# Mutating a nanobody against a Bathyarchaeota CoA-binding protein

The target is a CoA-binding protein from Candidatus Bathyarchaeota archaeon.

Target sequence: MLKLNQNNLEEILTTCKTVAIVGVSRNPSKDSYRVAEYLKKQAFYIVPINPFVDEVLGEKSYGSLLDIPAEVQETIKIVDVFRPSDDVPSIVEQGIQLKKLHGVLKVVWMQLGIVNEQAAEKARNAGLTVVMDKCMMQEHQHLFGSQ

Starting nanobody, numbered sequentially rather than by an antibody scheme: QVQLQESGGGLVQAGGSLTLSCAVSGLTPSISYLGWFRQAPGKEREFVAAIEISNGNLYYTDSVKGRFTISRDNAKNTVFLQMNSLKPEDTAVYYCAAIGFERNEDTGGTERKRYWGQGTQVTVSS

Modelled complex:
């Protein structure tokens, strides 16, 4: 199992600026919204994935990763997951398809409390870096927060 | 083309239970989700629960997690919402819903299409 260190996370967060956020809520009180809002303010381009809402933070929401237009799909570097651990395998399958189609997806990121070792191993075997049980906002603030 | 018929609404006391049913016909390959939305007086229609047809993944809005269970009988094309531990704030018209995604040539992506039943009233008295 590859150990993730501060340099690995720093490289991911500086070079991978287009993020599909799976399970993002449009409710400002939810962690998924607050993380998406933070990332957008930090110059990430966010692509919301929520089948049940049309828009999050002024960005069109798509039904799934594969429902995103191909020209946007080919820019996605991170799949950021706010879904229960048991839903992760189907999301990883779609992420692997994105990588096969376009060759640009680098990371599957599972937010705090979301862990699926079998899905993670499948993603790693397909050449993806996996981050589990970490908040992108918190890690970004830790690495790049000053002042 | 897709047709949705709800049943099972009614009046129930707080803490009680109800099961809603939705008979589904005319599903097309573009239909990806079956589920339930609700609309309380003066509020927008809001998502409650859904099943993703292709993989069986379940989705719930936070306020119903642990209390409501969505399920599907594929043989009978029926979707169920088991509602337990009902609260007065669950009072609403409940709509069975089908959600599809159709290719949009202008964007190269898909367009969300929503299909609704007529609704069934659930009233939870305190």
């Amino acid at each position: 199992m590859l150990k993730l260190n501060q340099n690995n996370l720093e490289e991911i967060l500086t070079t991978c600026k287009t993020v599909a956020i799976v399970g993002v809520s449009r409710n400002p009180s939810k962690d998924s919204y607050r993380v998406a809002e933070y990332l957008k303010k930090q110059a990430f381009y966010i692509v919301p994935i929520n089948p049940f809402v049309d828009e999050v933070l002024g960005e069109k929401s798509y039904g799934s990763l594969l429902d995103i237009p191909a020209e946007v799909q080919e820019t996605i570097k991170i799949v950021d997951v706010f879904r229960p651990s048991d839903d992760v395998p189907s999301i990883v399958e779609q992420g692997i398809q994105l990588k096969k189609l376009h060759g640009v997806l680098k990371v599957v990121w599972m937010q705090l409390g979301i862990v699926n070792e079998q899905a993670a191993e499948k993603a790693r075997n397909a050449g993806l870096t996996v981050v589990m049980d970490k908040c992108m906002m918190q890690e970004h603030q830790h690495l790049f927060g000053s002042q | 083309q897709v047709q949705l018929q709800e049943s099972g609404g009614g009046l129930v006391q707080a803490g009680g239970s109800l099961t809603l049913s939705c008979a589904v016909s005319g599903l097309t390959p573009s239909i990806s989700y079956l589920g339930w939305f609700r609309q309380a007086p003066g509020k927008e229609r809001e998502f409650v629960a859904a099943i993703e047809i292709s993989n069986g993944n379940l989705y719930y809005t936070d306020s119903v997690k642990g209390r409501f269970t969505i399920s599907r009988d594929n043989a009978k094309n029926t979707v169920f919402l088991q509602m337990n531990s009902l609260k007065p704030e669950d009072t609403a018209v409940y709509y069975c819903a089908a959600i599809g995604f159709e290719r949009n040539e202008d964007t190269g992506g898909t367009e969300r299409k929503r299909y609704w039943g007529q609704g069934t009233q659930v009233t939870v008295s305190s």

All structures and binding outcomes here are computed, not measured.

## 1. L58D + Y59S

In the binder's CDR2, the L58 backbone hydrogen-bonds to target R83, and Y59 rests against target F52 and R83. With L58D + Y59S, the predicted hold on the target loosens sharply relative to the parent sequence (the best design so far).

S59 still reaches F52, but neither position keeps R83, and binder N57 loses target D87 and S90. Serine is probably too short to span F52 and R83, though D58 may share the blame. The parent sequence stays.

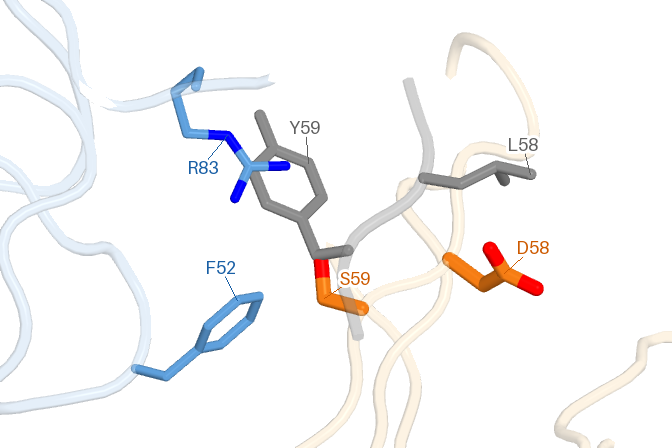
L58D + Y59S near target F52 and R83, with old side chains gray, new ones orange and target residues blue. These views use one predicted model apiece and draw its polar contacts as dashes; the discussion ignores those that don't recur across predictions.

## 2. Y59Q + R112D

Binder Y59 touches target F52 and R83. R112, in CDR3, hydrogen-bonds to the backbone of target N50, P51, V53 and S61, leans on P51 and forms a salt bridge with D54. Swapping in Y59Q + R112D is expected to leave a far weaker binder.

The model cannot place this mutant reliably, so there are no contacts to read. Aspartate cannot donate arginine's hydrogen bonds and would repel D54, which makes it the likelier culprit. Both mutations are dropped.

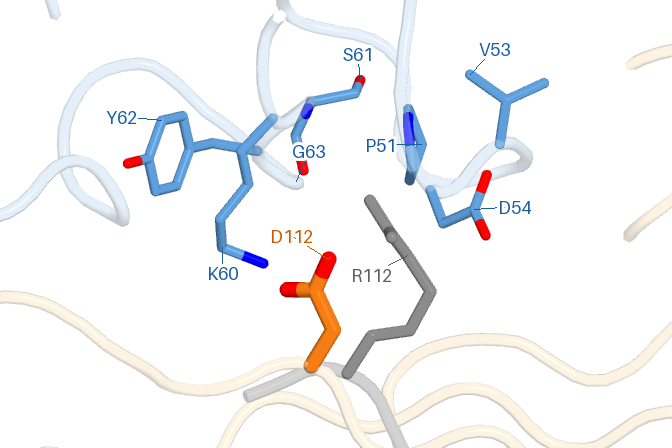
R112D with target P51, V53, D54 and S61.

## 3. S32T + R114W

Binder S32, in CDR1, has no lasting target contact, while R114, in CDR3, pairs with target D54. From what the model says, S32T + R114W likely enhances binding.

T32 makes no steady contact either. W114 lies against target F52 and D54 and hydrogen-bonds to D54, so the indole plausibly adds buried surface while keeping a polar link. Binder N57 and L58 lose their target contacts, which suggests those are dispensable. This mutant becomes the parent sequence.

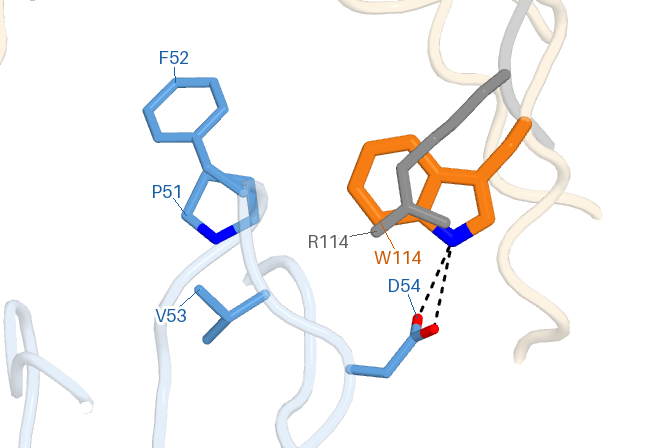
R114W with target P51, F52, V53 and D54.

## 4. I31T + E102I

Neither binder I31 in CDR1 nor E102 in CDR3 touches the target consistently. The I31T + E102I mutant is predicted to show stronger binding than the parent sequence.

The new residues also stay clear of the target, so contacts do not explain the gain. Both mutations carry forward.

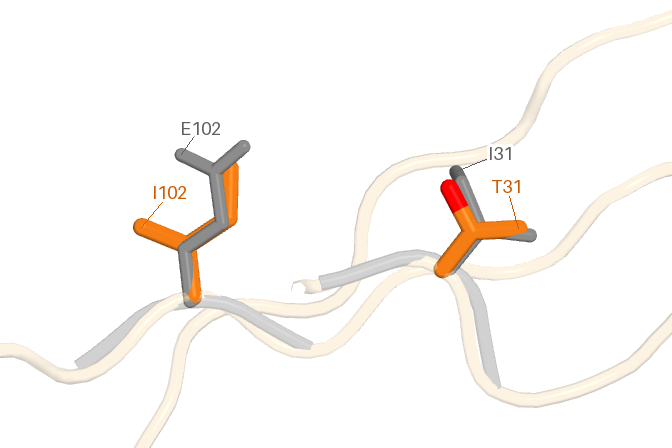
I31T + E102I, with no target residue close enough to draw.

## 5. I99Q + F101L

In CDR3, binder I99 sits against target F52, and F101 covers target P51 and G63. I99Q + F101L: a much worse binder, by prediction.

Q99 trades F52 for a hydrogen bond to the P51 backbone, and L101 shifts to target D67. Binder T107 and T110 lose their hydrogen bonds to target A70 and D67, respectively. Giving up nonpolar cover over P51 and F52 probably unsettles the loop. The parent sequence stays.

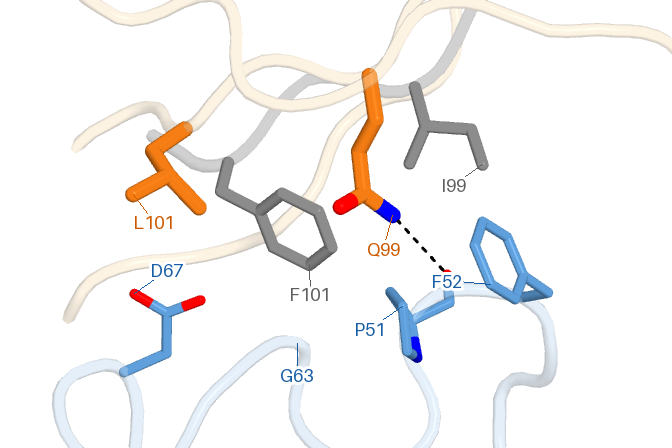
I99Q + F101L with target P51, F52, G63 and D67.

## 6. T31I + T110A

Binder T31 has no steady contact. T110, in CDR3, presses against target D67 and hydrogen-bonds to it both backbone to backbone and through a side chain. T31I + T110A on the binder: predicted binding up versus the parent sequence.

A110 keeps the backbone bond and close fit, and binder R103 gains a salt bridge with D67. Removing the threonine hydroxyl may free D67 for a charged partner. I31, the original residue, still makes no steady contact, though its contribution is not isolated. This is the new parent sequence.

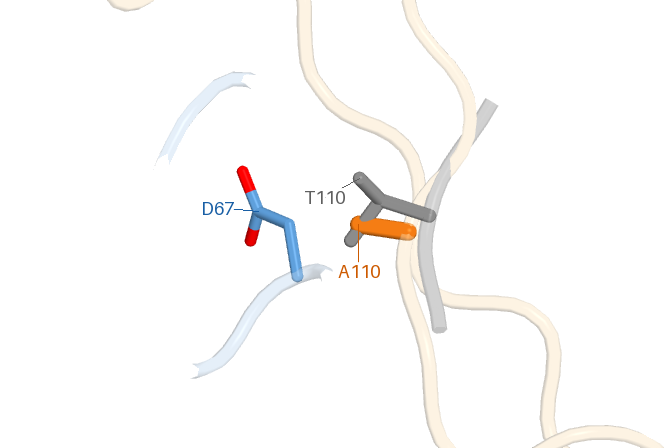
T110A with target D67.

## 7. F101L + A110G

Binder F101 covers target P51 and G63, while A110 nestles against target D67 and bonds to its backbone. With F101L + A110G, the modelled hold on the target loosens.

L101 touches G63 and D67 but misses P51, and G110 keeps only the backbone bond. Binder R112 loses its salt bridge and W114 its hydrogen bond to target D54. Minor gains elsewhere apparently cannot offset the looser fit of the smaller side chains. Neither mutation is kept.

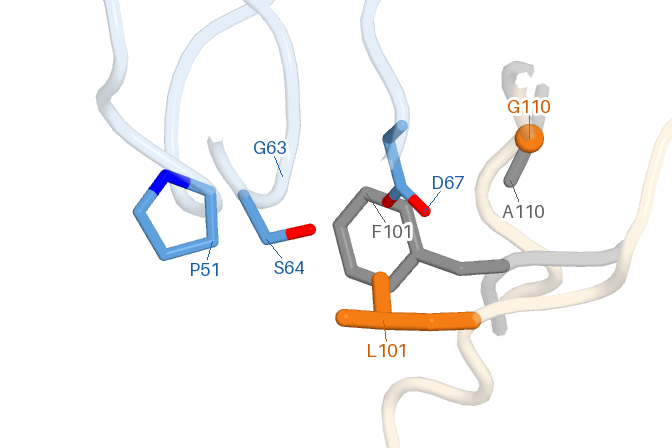
F101L + A110G with target P51, G63, S64 and D67.

## 8. F101Q + G108S

Binder F101 lies over target P51 and G63, and G108, in CDR3, only grazes target L66, I68, P69, A70 and Q73. Swapping in F101Q + G108S is predicted to weaken the binder greatly.

Q101 turns to hydrogen-bond with target D67, while S108 remains peripheral. Binder R112 and W114 again lose contacts with target D54, and framework F37 loses target F52. A polar amide seems a poor substitute for a ring against proline and glycine. The parent sequence stays.

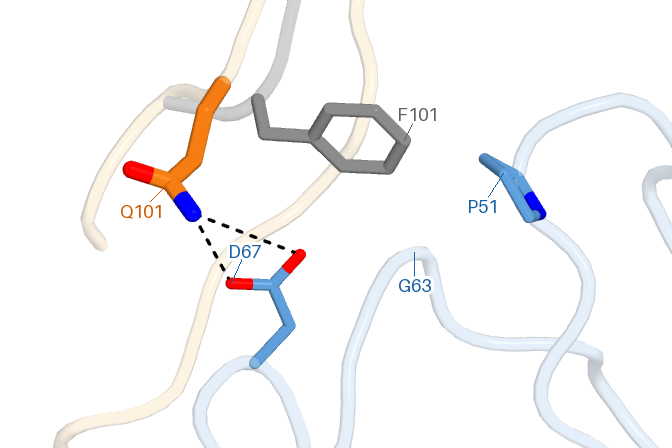
F101Q with target P51, G63 and D67.

## 9. F101W + T107V

Binder F101 contacts target P51 and G63. T107, in CDR3, rests on target P69 and shares a backbone hydrogen bond with A70. From what the model says, F101W + T107V likely diminishes binding.

V107 preserves threonine's contacts, but W101 leaves P51 and G63 for D67. That points to the tryptophan, and suggests the site needs phenylalanine's shape as well as its aromaticity. Both mutations are dropped.

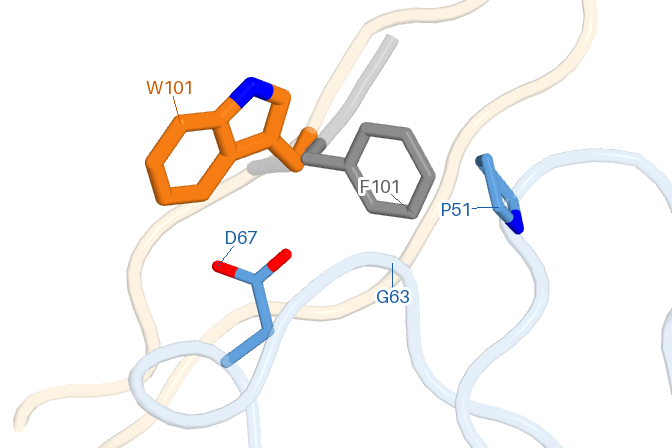
F101W with target P51, G63 and D67.

## 10. R103K + G109W

In CDR3, binder R103 pairs with target D67 and hydrogen-bonds to the L66 backbone, while G109 skims target L66 through P69. The R103K + G109W mutant is expected to bind far more weakly than the parent sequence.

K103 makes no lasting contact despite keeping the charge. W109 reaches target K60, Y62, I68 and P69, but binder T107 loses P69 and A70, and binder E111 loses its salt bridge with K60. The bulky ring may displace the loop, and lysine may lack the reach of arginine. The parent sequence stays.

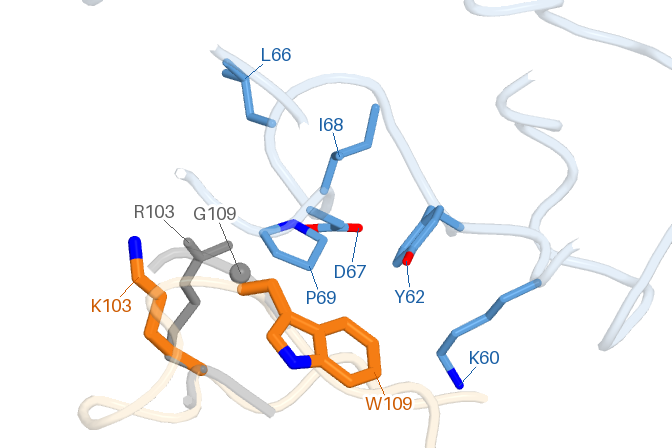
R103K + G109W with target K60, Y62 and L66 through P69.

## 11. Y59N + A110T

Binder Y59 spans target F52 and R83, and A110 fits against target D67. Y59N + A110T: a worse binder, according to the model.

N59 keeps only F52. T110 restores its hydrogen bond to D67, and binder R103's salt bridge disappears, reversing the change seen in mutant 6. This supports competition for D67, although losing R83 may also cost something. Neither mutation is kept.

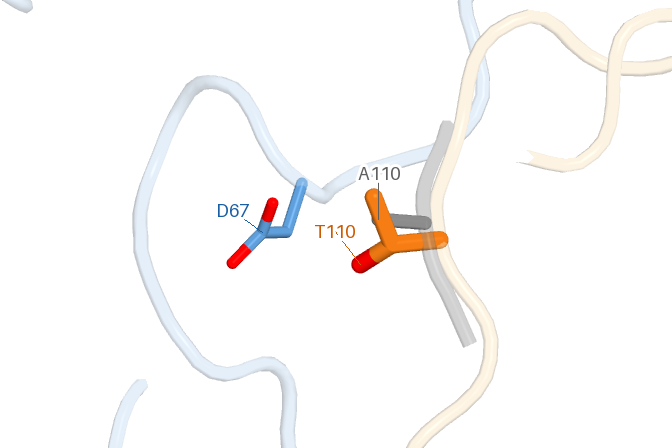
A110T with target D67.

## 12. I99V + A110V

Binder I99 contacts target F52, and A110 sits against target D67 with a backbone bond. I99V + A110V on the binder: computed binding far down versus the parent sequence.

V99 merely brushes target P51, and F52 loses both this position and binder F37. V110 keeps alanine's contacts, yet binder R103 lets go of L66 and D67. Valine has no hydroxyl, so branching at 110 may itself crowd R103, while at 99 valine seems too short. The parent sequence stays.

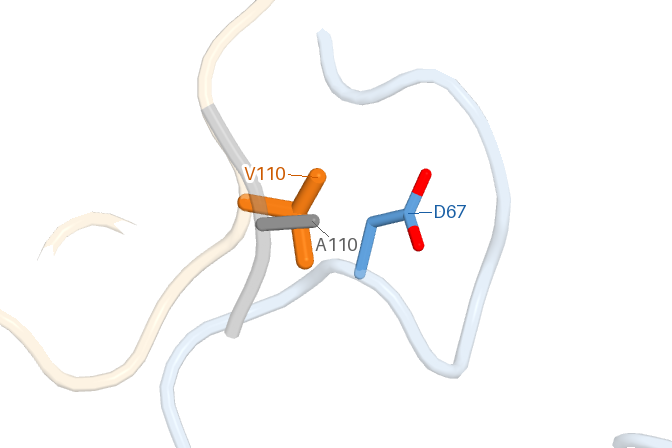
A110V with target D67.

## 13. G109P + A110Y

Binder G109 lightly touches target L66 through P69, next to A110's backbone bond with target D67. With G109P + A110Y, the predicted hold on the target loosens drastically.

P109 meets P69 and Y110 meets D67, but the backbone bond is gone. Binder R103 loses L66 and D67, and binder T107 slips off P69. A rigid proline beside a large ring probably distorts this stretch. Both mutations are dropped.

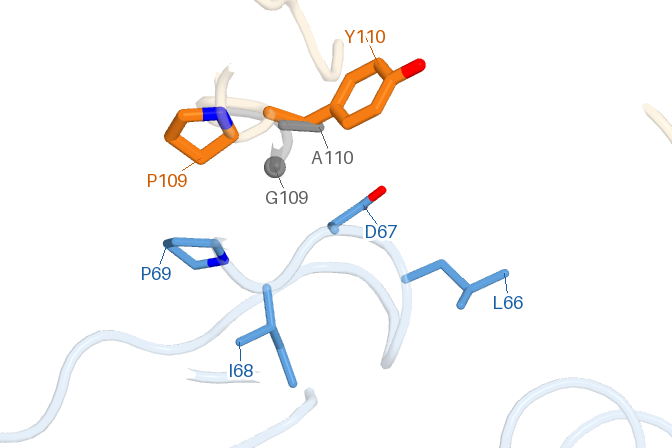
G109P + A110Y with target L66 through P69.

## 14. G109S + R112I

Binder G109 skirts target L66 through P69, while R112 ties together target N50, P51, V53, D54 and S61. Swapping in G109S + R112I is expected to make the binder much weaker.

S109 touches P69, and I112 retains only nonpolar contact with P51. Binder Y59 also loses R83, and binder R103 and W114 lose hydrogen bonds to L66 and D54, respectively. Isoleucine cannot replace arginine's polar network, which is probably the main cost. The parent sequence stays.

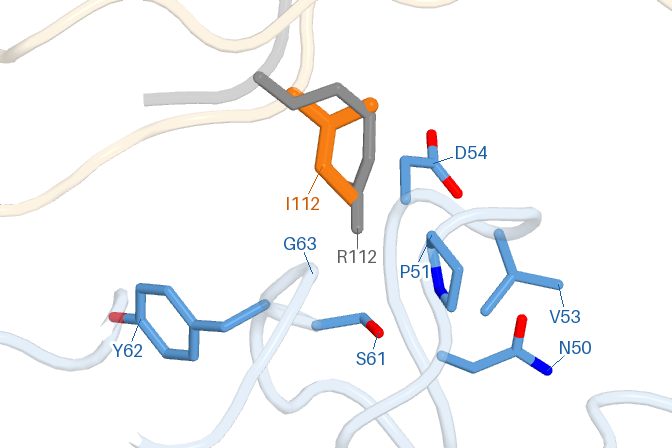
R112I with target N50, P51, V53, D54 and S61.

## 15. Y59R + G108L

Binder Y59 lies against target F52 and R83, and G108 hovers near target P69, A70 and their neighbors. From what the model says, Y59R + G108L likely leaves binding about the same.

R59 still reaches F52 and R83 despite sharing R83's charge, so length may matter more than aromaticity here. L108 settles against A70, while binder R103 loses L66 and D67. Gains and losses may cancel, and the parent sequence stays.

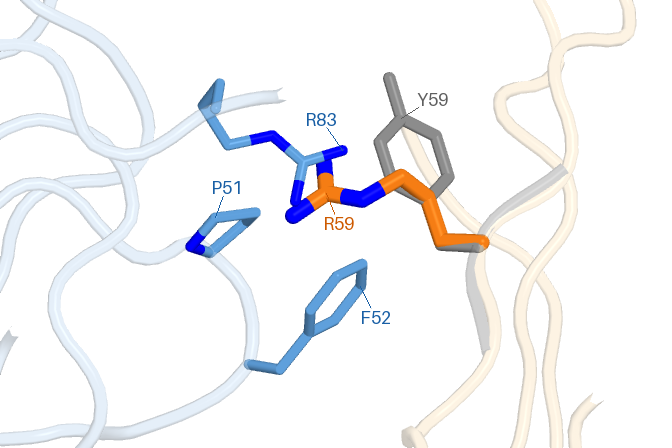
Y59R with target P51, F52 and R83.

## What the predictions favor

The best design is mutant 6, which differs from the start by S32T + E102I + T110A + R114W. It is predicted to bind far better, with a confidently modelled interface.

Final sequence: QVQLQESGGGLVQAGGSLTLSCAVSGLTPSITYLGWFRQAPGKEREFVAAIEISNGNLYYTDSVKGRFTISRDNAKNTVFLQMNSLKPEDTAVYYCAAIGFIRNEDTGGAERKWYWGQGTQVTVSS

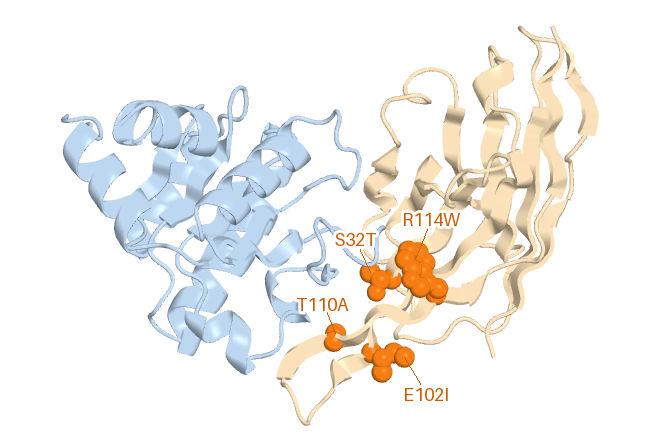
The final complex, with the target pale blue, the binder pale orange and side chains that differ from the start as orange spheres.

Since the mutations came in pairs, preferences at single positions are inferences. The predictions favor a nonpolar, largely aromatic cradle for target P51 and F52, built from binder Y33, F37, F47, A50, Y59, I99, F101 and W114. Keep isoleucine at 99, phenylalanine at 101, tryptophan at 114 and a side chain at 59 long enough to reach target R83.

Binder R112 appears to be the key polar anchor, engaging target D54 and the nearby backbone. Along target L66 through A70, the predictions favor arginine at 103, glycine at 109, alanine at 110, and intact backbone bonds from 107 and 110. Binder E44, D62 and E111 pair with target R26, K30 and K60, respectively, though none is mutated here.

Avoid acidic or nonpolar residues at 112, bulk or rigidity at 109 and 110, and trading the cover over target P51 and F52 for a new hydrogen bond.